The target is an NlpC/P60 family protein from Ammoniphilus, possibly a single domain of it. Its binding site is built largely from loops and short helices, where aromatic side chains and exposed backbone lie among basic residues. The binder was a 94-residue minibinder. All structures and binding effects here are computed, not measured, and may be mistaken.

Target sequence: MKKLLKLTLASIVFSTTIFGFTTNISANTGSTSSSLQSAQITSTTQNVRSNIIRTGHRFLGVPYRLGAEYETSRRFDCSSFTQYVYKRNGISLPRGARAQYNHGVKVARNDLRPGDLVFFSTKATLKYSRYSVKRIGHVGIYAGKNRVLHTYGKGGVKYNTMSSGWWDKHYVGAVRVIR

Starting binder: NDLLKPVSVQHVLDTLEERMDQAKSQDLEGGEGEGEDDPEFDKKMKKVLKQFKDKLKNKKTLIKKEANKLRELWGDALTKKDPTKFLEYLNSIQ

This is the structural model for those sequences.
Amino acid sequence: MKKLLKLTLASIVFSTTIFGFTTNISANTGSTSSSLQSAQITSTTQNVRSNIIRTGHRFLGVPYRLGAEYETSRRFDCSSFTQYVYKRNGISLPRGARAQYNHGVKVARNDLRPGDLVFFSTKATLKYSRYSVKRIGHVGIYAGKNRVLHTYGKGGVKYNTMSSGWWDKHYVGAVRVIR
Amino acid sequence: NDLLKPVSVQHVLDTLEERMDQAKSQDLEGGEGEGEDDPEFDKKMKKVLKQFKDKLKNKKTLIKKEANKLRELWGDALTKKDPTKFLEYLNSIQ
């Protein structure tokens, strides 16, 4: 299963690299195949987004440890989880939630798509201005349907609803790192 | 080798500070999380950050292996409330 998943992710990464035309969309703007190019780019992007969620889902229950790197500990903290999942899908993220927020393109909450990074305050960060990056204390992966896939505390990697409760109240913002 | 690539000392410091906030909020859901402030431990760890800054004041970068180890030991120090191993490693860096 791990070997098969690695090969699948590698194939998708190579497809994304081979179809690196997400950066080359404009190369075909004057051709009769522009709409086909756009459809292929959209389909490839949706595949990357679903593969990110599927990759993260395979780690359900992996324990949380502050400061952990998965490669050496087989545990995650919030931003090493996102970093590792995205790396397996060909996307490099910096280490740290606040650095990840500054890495992507800002996304309105109503425009969230699976694979966007979502960011939250915590009790300890409420003392910072809501406009400061220090307000961010936690990061997760938007999994669609108003859910976050992330890791914290007991239970390790898990889903939580963003429709109400803690993760709704503590929502700070989102960034997009998938084109 | 990727472990020899440079990492900004400022980025490492930013990560250490972020993790101080995260250690206070390890149970993020609910009002009964890690609730009580530990001002004496907080004060101790701020002094440890000052030692980090002083030790590395003449460096712009660390190699990635060193940066990773410092960040790992910092997490352990925050969890176990014991910065001894972090300080030992910090003091070993040239």

At the start, the binder's first helix ran past target R95, R98 and Y128, the following loop reached Y152, W166 and W167, and its third helix lay beside R65 and L66. Edits always refer to binder residues.

The first round made L78A, shortening a third-helix leucine that rested against target L66. The edit was predicted to be harmless but brought no gain, so the start remained the running best. Alanine only grazed L66, suggesting that the fuller contact was dispensable.

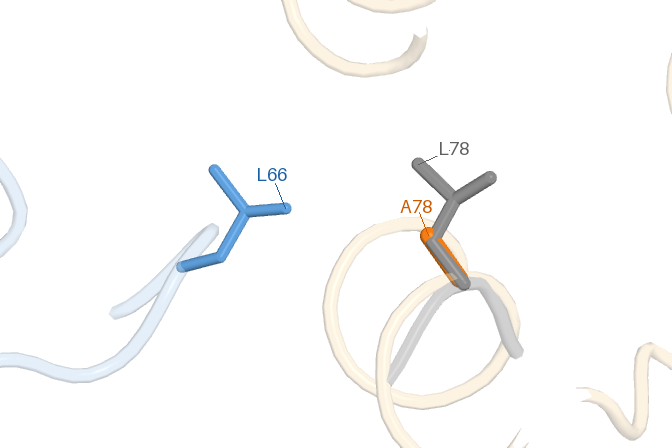
L78A beside target L66, with the old side chain gray, the new one orange and target residues blue. These views use one predicted model apiece and draw its polar contacts as dashes; the text goes by what most predictions agree on, which may be fewer bonds.

Next came D21R/G31F. In the first helix, D21 had formed a salt bridge with target R98, hydrogen-bonded to Y128 and touched T125; the loop's G31 had no steady partner. The pair was predicted to bind far worse and was dropped. No reliable binding arrangement emerged. An arginine facing R98 would plausibly turn attraction into repulsion, though stiffening the loop may also have contributed.

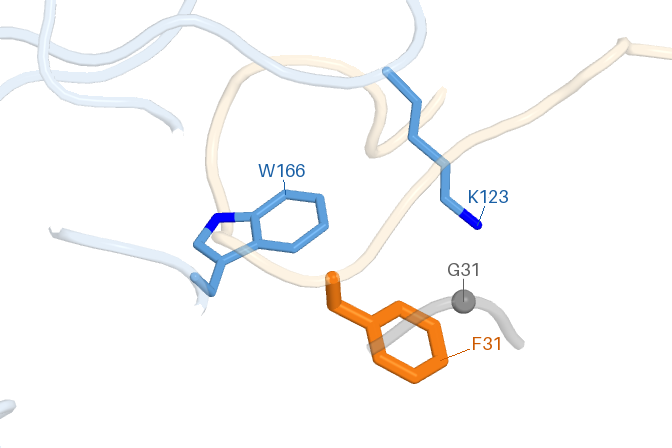
G31F, laid onto the earlier design's pose, near target K123 and W166.

T15V/T79I replaced threonines in the first and third helices that had brushed target R95 and L66, respectively. It outperformed in silico and became the running best. V15 lightly touched R95 and G96, I79 settled against R65 and L66, and binder E29 gained a salt bridge to target K158. Extra nonpolar contact may have helped, but neither edit was tested alone.

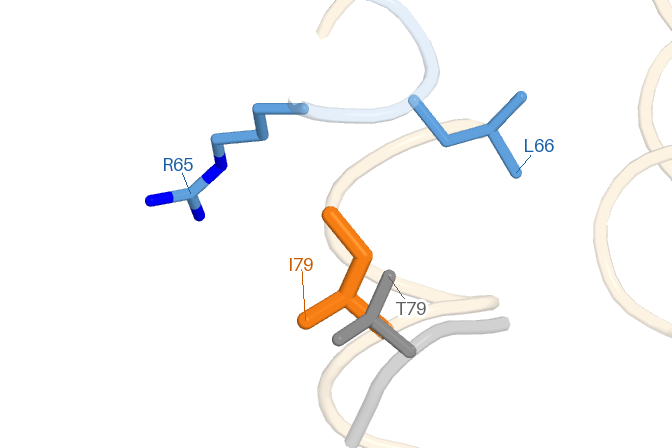
T79I with target R65 and L66.

In E18D/G75I, the first-helix glutamate had lain along target G96, A97 and R98, hydrogen-bonding to the backbone of the latter two, while G75 in the third helix had skimmed L66. The pair was predicted to be very harmful and was discarded. D18 formed a salt bridge with R98 but lacked the backbone bonds. I75 met L66 and G67, which binder R19 no longer touched. Aspartate was probably too short to reach the backbone, although crowding by isoleucine could share the blame.

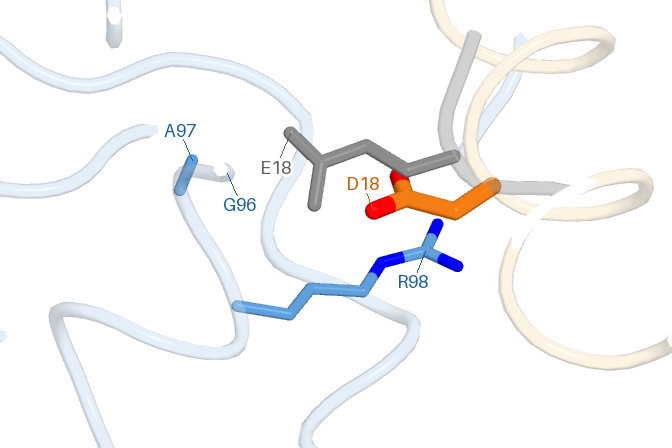
E18D with target G96, A97 and R98.

D21E lengthened the acid that engaged target R98, T125 and Y128. It underperformed in silico and was not kept. E21 retained the salt bridge and the bond to Y128 but lost T125, and binder E29 let go of target K158 and N160. Since the charge was unchanged, the position seemed sensitive to length.

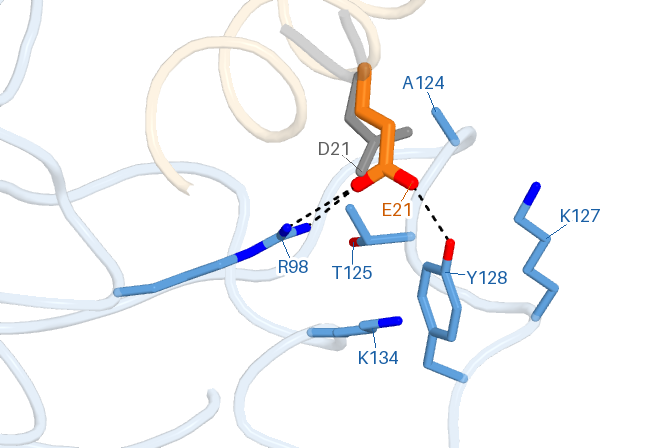
D21E among target R98, A124, T125, K127, Y128 and K134.

R71Y/I79T changed a third-helix arginine with no steady target contact and restored threonine where I79 had leaned on target R65 and L66. Predicted to bind better, this became the running best. Y71 lay against target R95, as V15 now did, and binder N68 and E72 engaged target E69, while T79 only skimmed L66. An aromatic ring suits an arginine's flat, charged end, making tyrosine the likelier contributor. The isoleucine was apparently not needed.

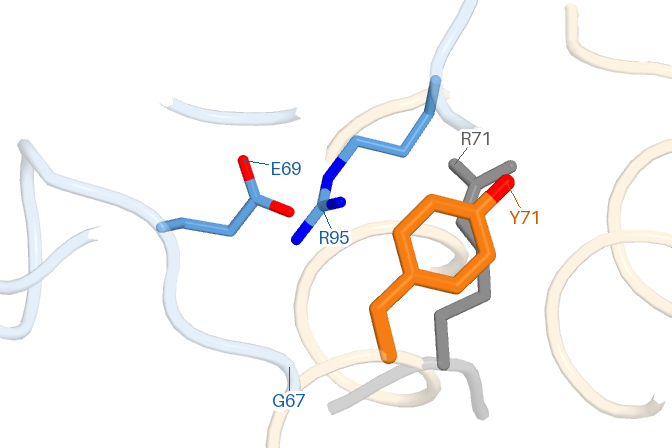
R71Y with target G67, E69 and R95.

E29V/G33Y altered the loop, where E29 had hydrogen-bonded to target Y152, N160 and W167, and G33 had grazed K123. Predicted binding was about the same, and the running best stood. V29 touched K154 instead, and Y33 remained marginal. The glutamate's hydrogen bonds may have been worth little more than those it could make with water.

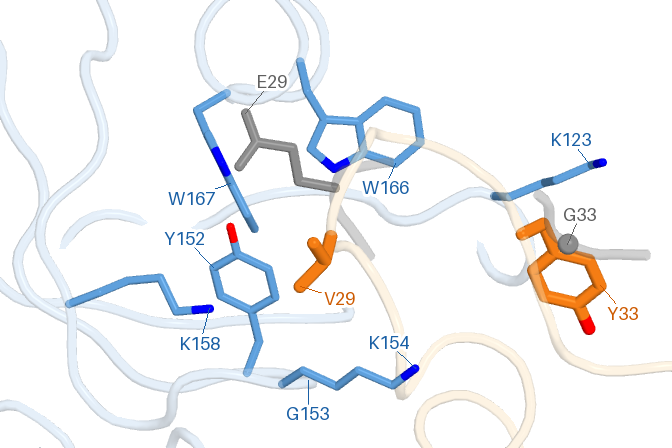
E29V/G33Y near target K123, Y152, G153, K154, K158, W166 and W167.

D76S/L78K edited the third helix beside target L66, which D76 had touched faintly and L78 more fully. The pair was predicted to be harmful and was set aside. Both contacts persisted, but binder K24 lost target A124, and S25 and L28 loosened from T122. Because alanine had been tolerated at 78, losing leucine was an unlikely cause; the shift toward positive charge may have suited this basic site poorly.

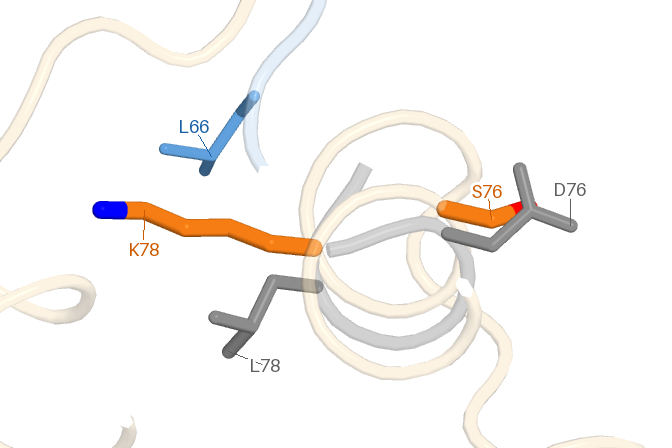
D76S/L78K beside target L66.

E18K/L28I changed the glutamate bonded to the backbone of target A97 and R98, along with a loop leucine nestled among T122, H138, Y152, W166 and W167. It underperformed badly in silico and was rejected. The complex could not be modelled with confidence. Lysine cannot accept hydrogen bonds from backbone amides and would bring positive charge near R98, though isoleucine's different branching might also have mattered.

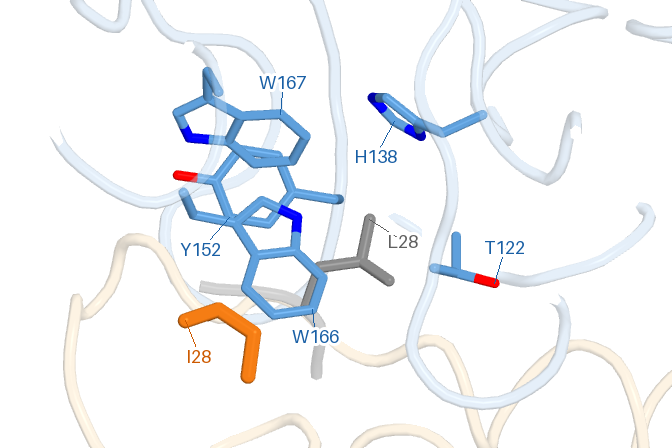
L28I among target T122, H138, Y152, W166 and W167.

Y71A/E72M removed the ring on target R95 and a glutamate that had contacted G67, A68, E69 and T72. This variant was predicted to bind worse and was not adopted. A71 had no steady partner, M72 merely brushed G67, and V15 slipped off R95. Either uncovering R95 or losing the glutamate's hydrogen bonds could have been responsible.

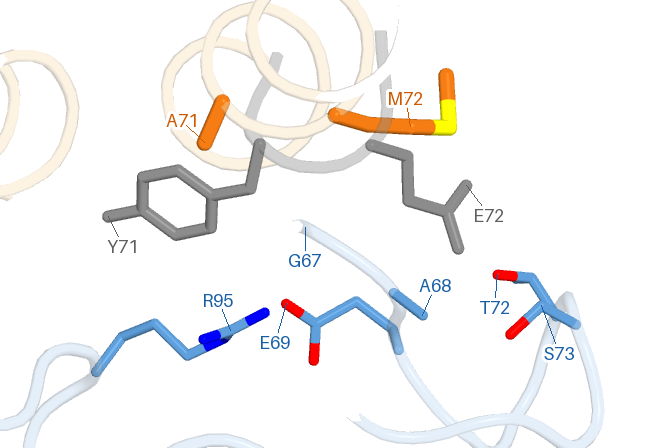
Y71A/E72M near target G67, A68, E69, T72, S73 and R95.

E18R/E72L replaced two glutamates, one lying along target G96 to R98 and the other beside G67 to E69 and T72. The combination was predicted to be severely harmful and went no further. It yielded no trustworthy pose. Like lysine, arginine at 18 would have replaced a hydrogen-bond acceptor with a donor, although the leucine's effect could not be separated.

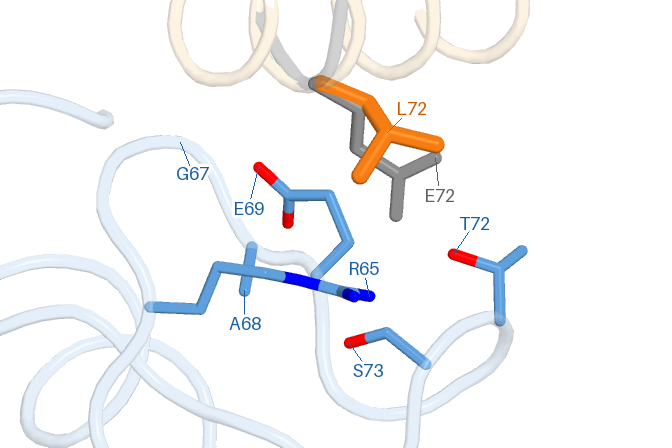
E72L, laid onto the earlier design's pose, near target R65, G67, A68, E69, T72 and S73.

In S25N/G75L, the loop serine had touched target T122 and bonded to A124's backbone, and the glycine had skimmed L66 and G67. The variant performed about equally in silico, leaving the running best in place. N25 kept those contacts and hydrogen-bonded to T122. L75 filled in against L66 and G67, but binder H11 and V15 lost target R95, so gains and losses may have cancelled. This tolerance of bulk at 75 pointed toward E18D as the earlier problem.

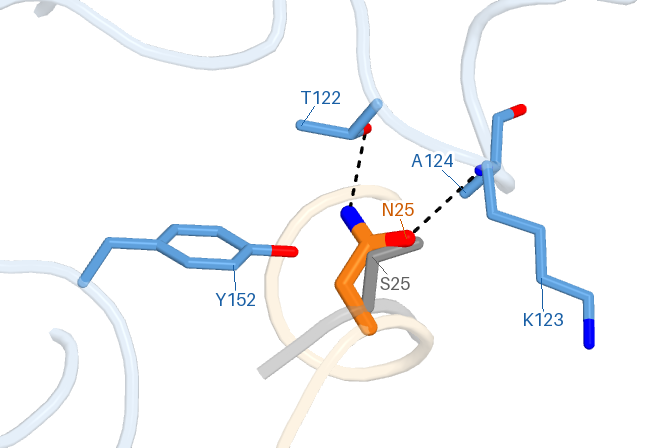
S25N with target T122, K123, A124 and Y152.

E18M/D21E changed both acids around target R98: the glutamate holding its backbone and the aspartate pairing with its side chain. Predicted binding was far worse, and the edits were abandoned. No dependable complex was found. D21E alone had been less damaging in an earlier design, suggesting that methionine, despite its similar length, could not stand in for glutamate's carboxylate.

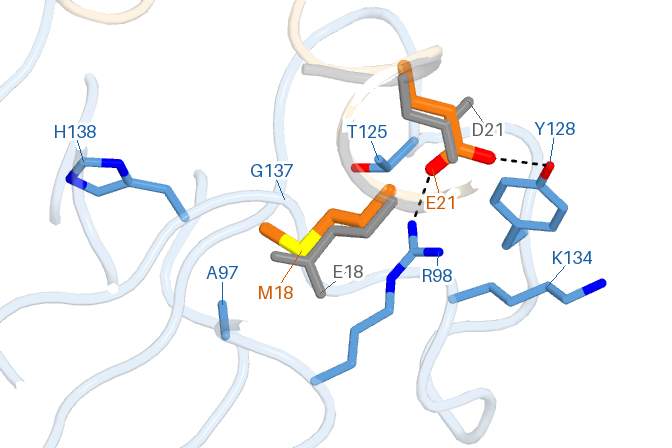
E18M/D21E among target A97, R98, T125, Y128, K134, G137 and H138.

K64P/Y71R replaced a third-helix lysine that had grazed target Q83 and the tyrosine lying on R95. It underperformed in silico and was not retained. Neither new residue held a steady contact, and V15 again lost R95. That fitted a useful role for the tyrosine, but proline could also have distorted the helix.

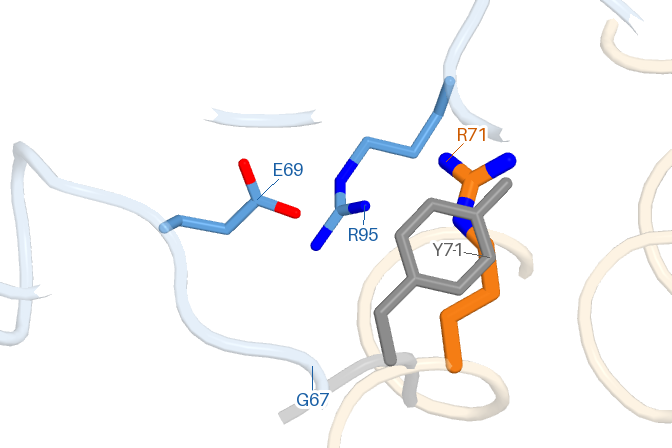
Y71R with target G67, E69 and R95.

S25D/L28F edited the serine beside target T122 and A124 and the leucine in the aromatic pocket. The pair was predicted to be harmless, with no advantage to carry forward. D25 hydrogen-bonded to T122 and A124's backbone, while F28 touched only Y152 and W167. Position 25 seemed to accept various small polar residues, and the pocket a larger hydrophobic one.

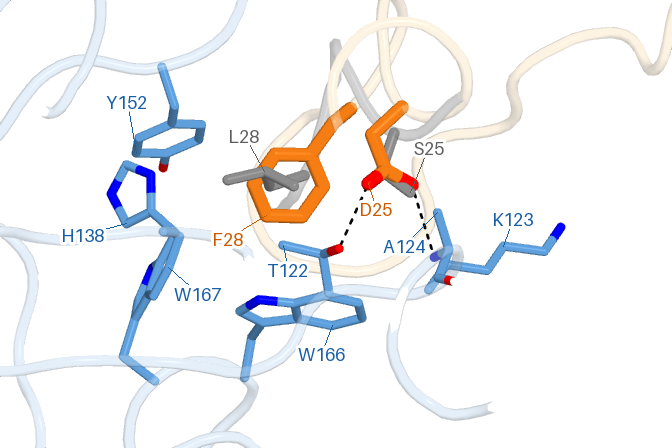
S25D/L28F among target T122, K123, A124, H138, Y152, W166 and W167.

E72S shortened the glutamate that contacted target G67, A68, E69 and T72. Its predicted effect was neutral, and the running best was unchanged. S72 barely reached G67, while binder D76 regained a salt bridge with target R65. The glutamate thus appeared replaceable, shifting suspicion for the earlier paired losses toward Y71A and E18R.

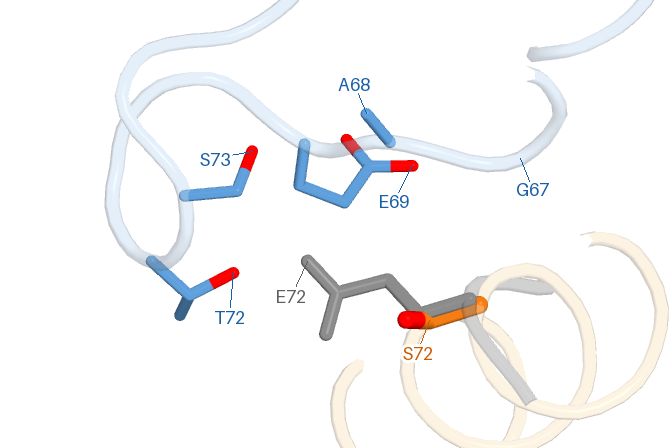
E72S near target G67, A68, E69, T72 and S73.

R19Y replaced a first-helix arginine that had touched target L66 and formed a salt bridge with D77, but sat close to the like-charged R95. The edit was predicted to be helpful and became the running best. Y19 lay against L66, G67 and D77 and hydrogen-bonded to both D77 and R95; binder Q26 also gained target Y64. Tyrosine probably relieved the repulsion while keeping a polar link to D77.

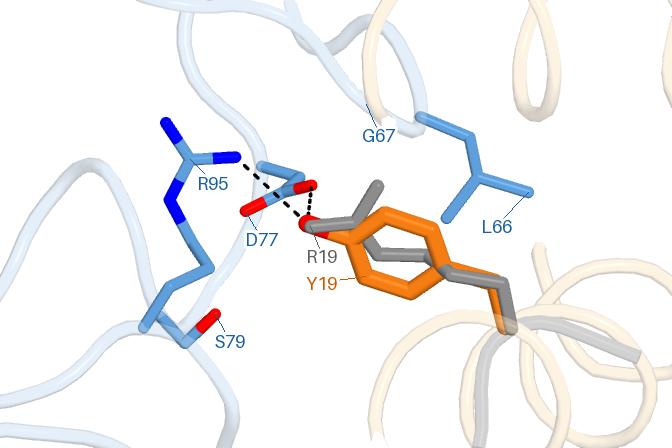
R19Y with target L66, G67, D77, S79 and R95.

That design, carrying T15V/R19Y/R71Y, was the overall best. It was predicted to bind far better than the start, with a confidently modelled interface.

Final binder: NDLLKPVSVQHVLDVLEEYMDQAKSQDLEGGEGEGEDDPEFDKKMKKVLKQFKDKLKNKKTLIKKEANKLYELWGDALTKKDPTKFLEYLNSIQ

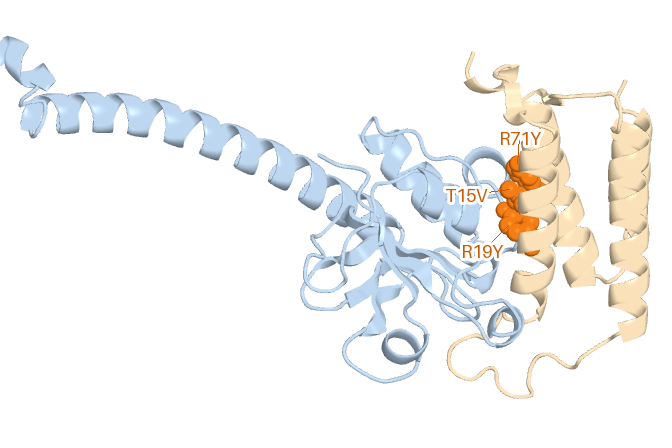
The whole final complex, with the target pale blue, the binder pale orange and side chains that differ from the start as orange spheres.

For this target, the predictions favor two precisely sized acids on the binder: glutamate at 18 to meet the backbone of target A97 and R98, and aspartate at 21 to engage R98 and Y128. Every variant that changed either fared worse, though only D21E was tested alone. Around target R95, they favor uncharged side chains: tyrosine at 19, which also reaches D77, tyrosine at 71, and possibly valine at 15.

In the binder's loop, the modelled interface suits a small polar residue at 25 beside target T122 and a hydrophobic one at 28 against Y152 and W167. Binder positions 29, 72, 75, 78 and 79 appear more forgiving. The predictions argue against placing positive charge near target R95 or R98, resizing the two acids, or removing the ring at 71.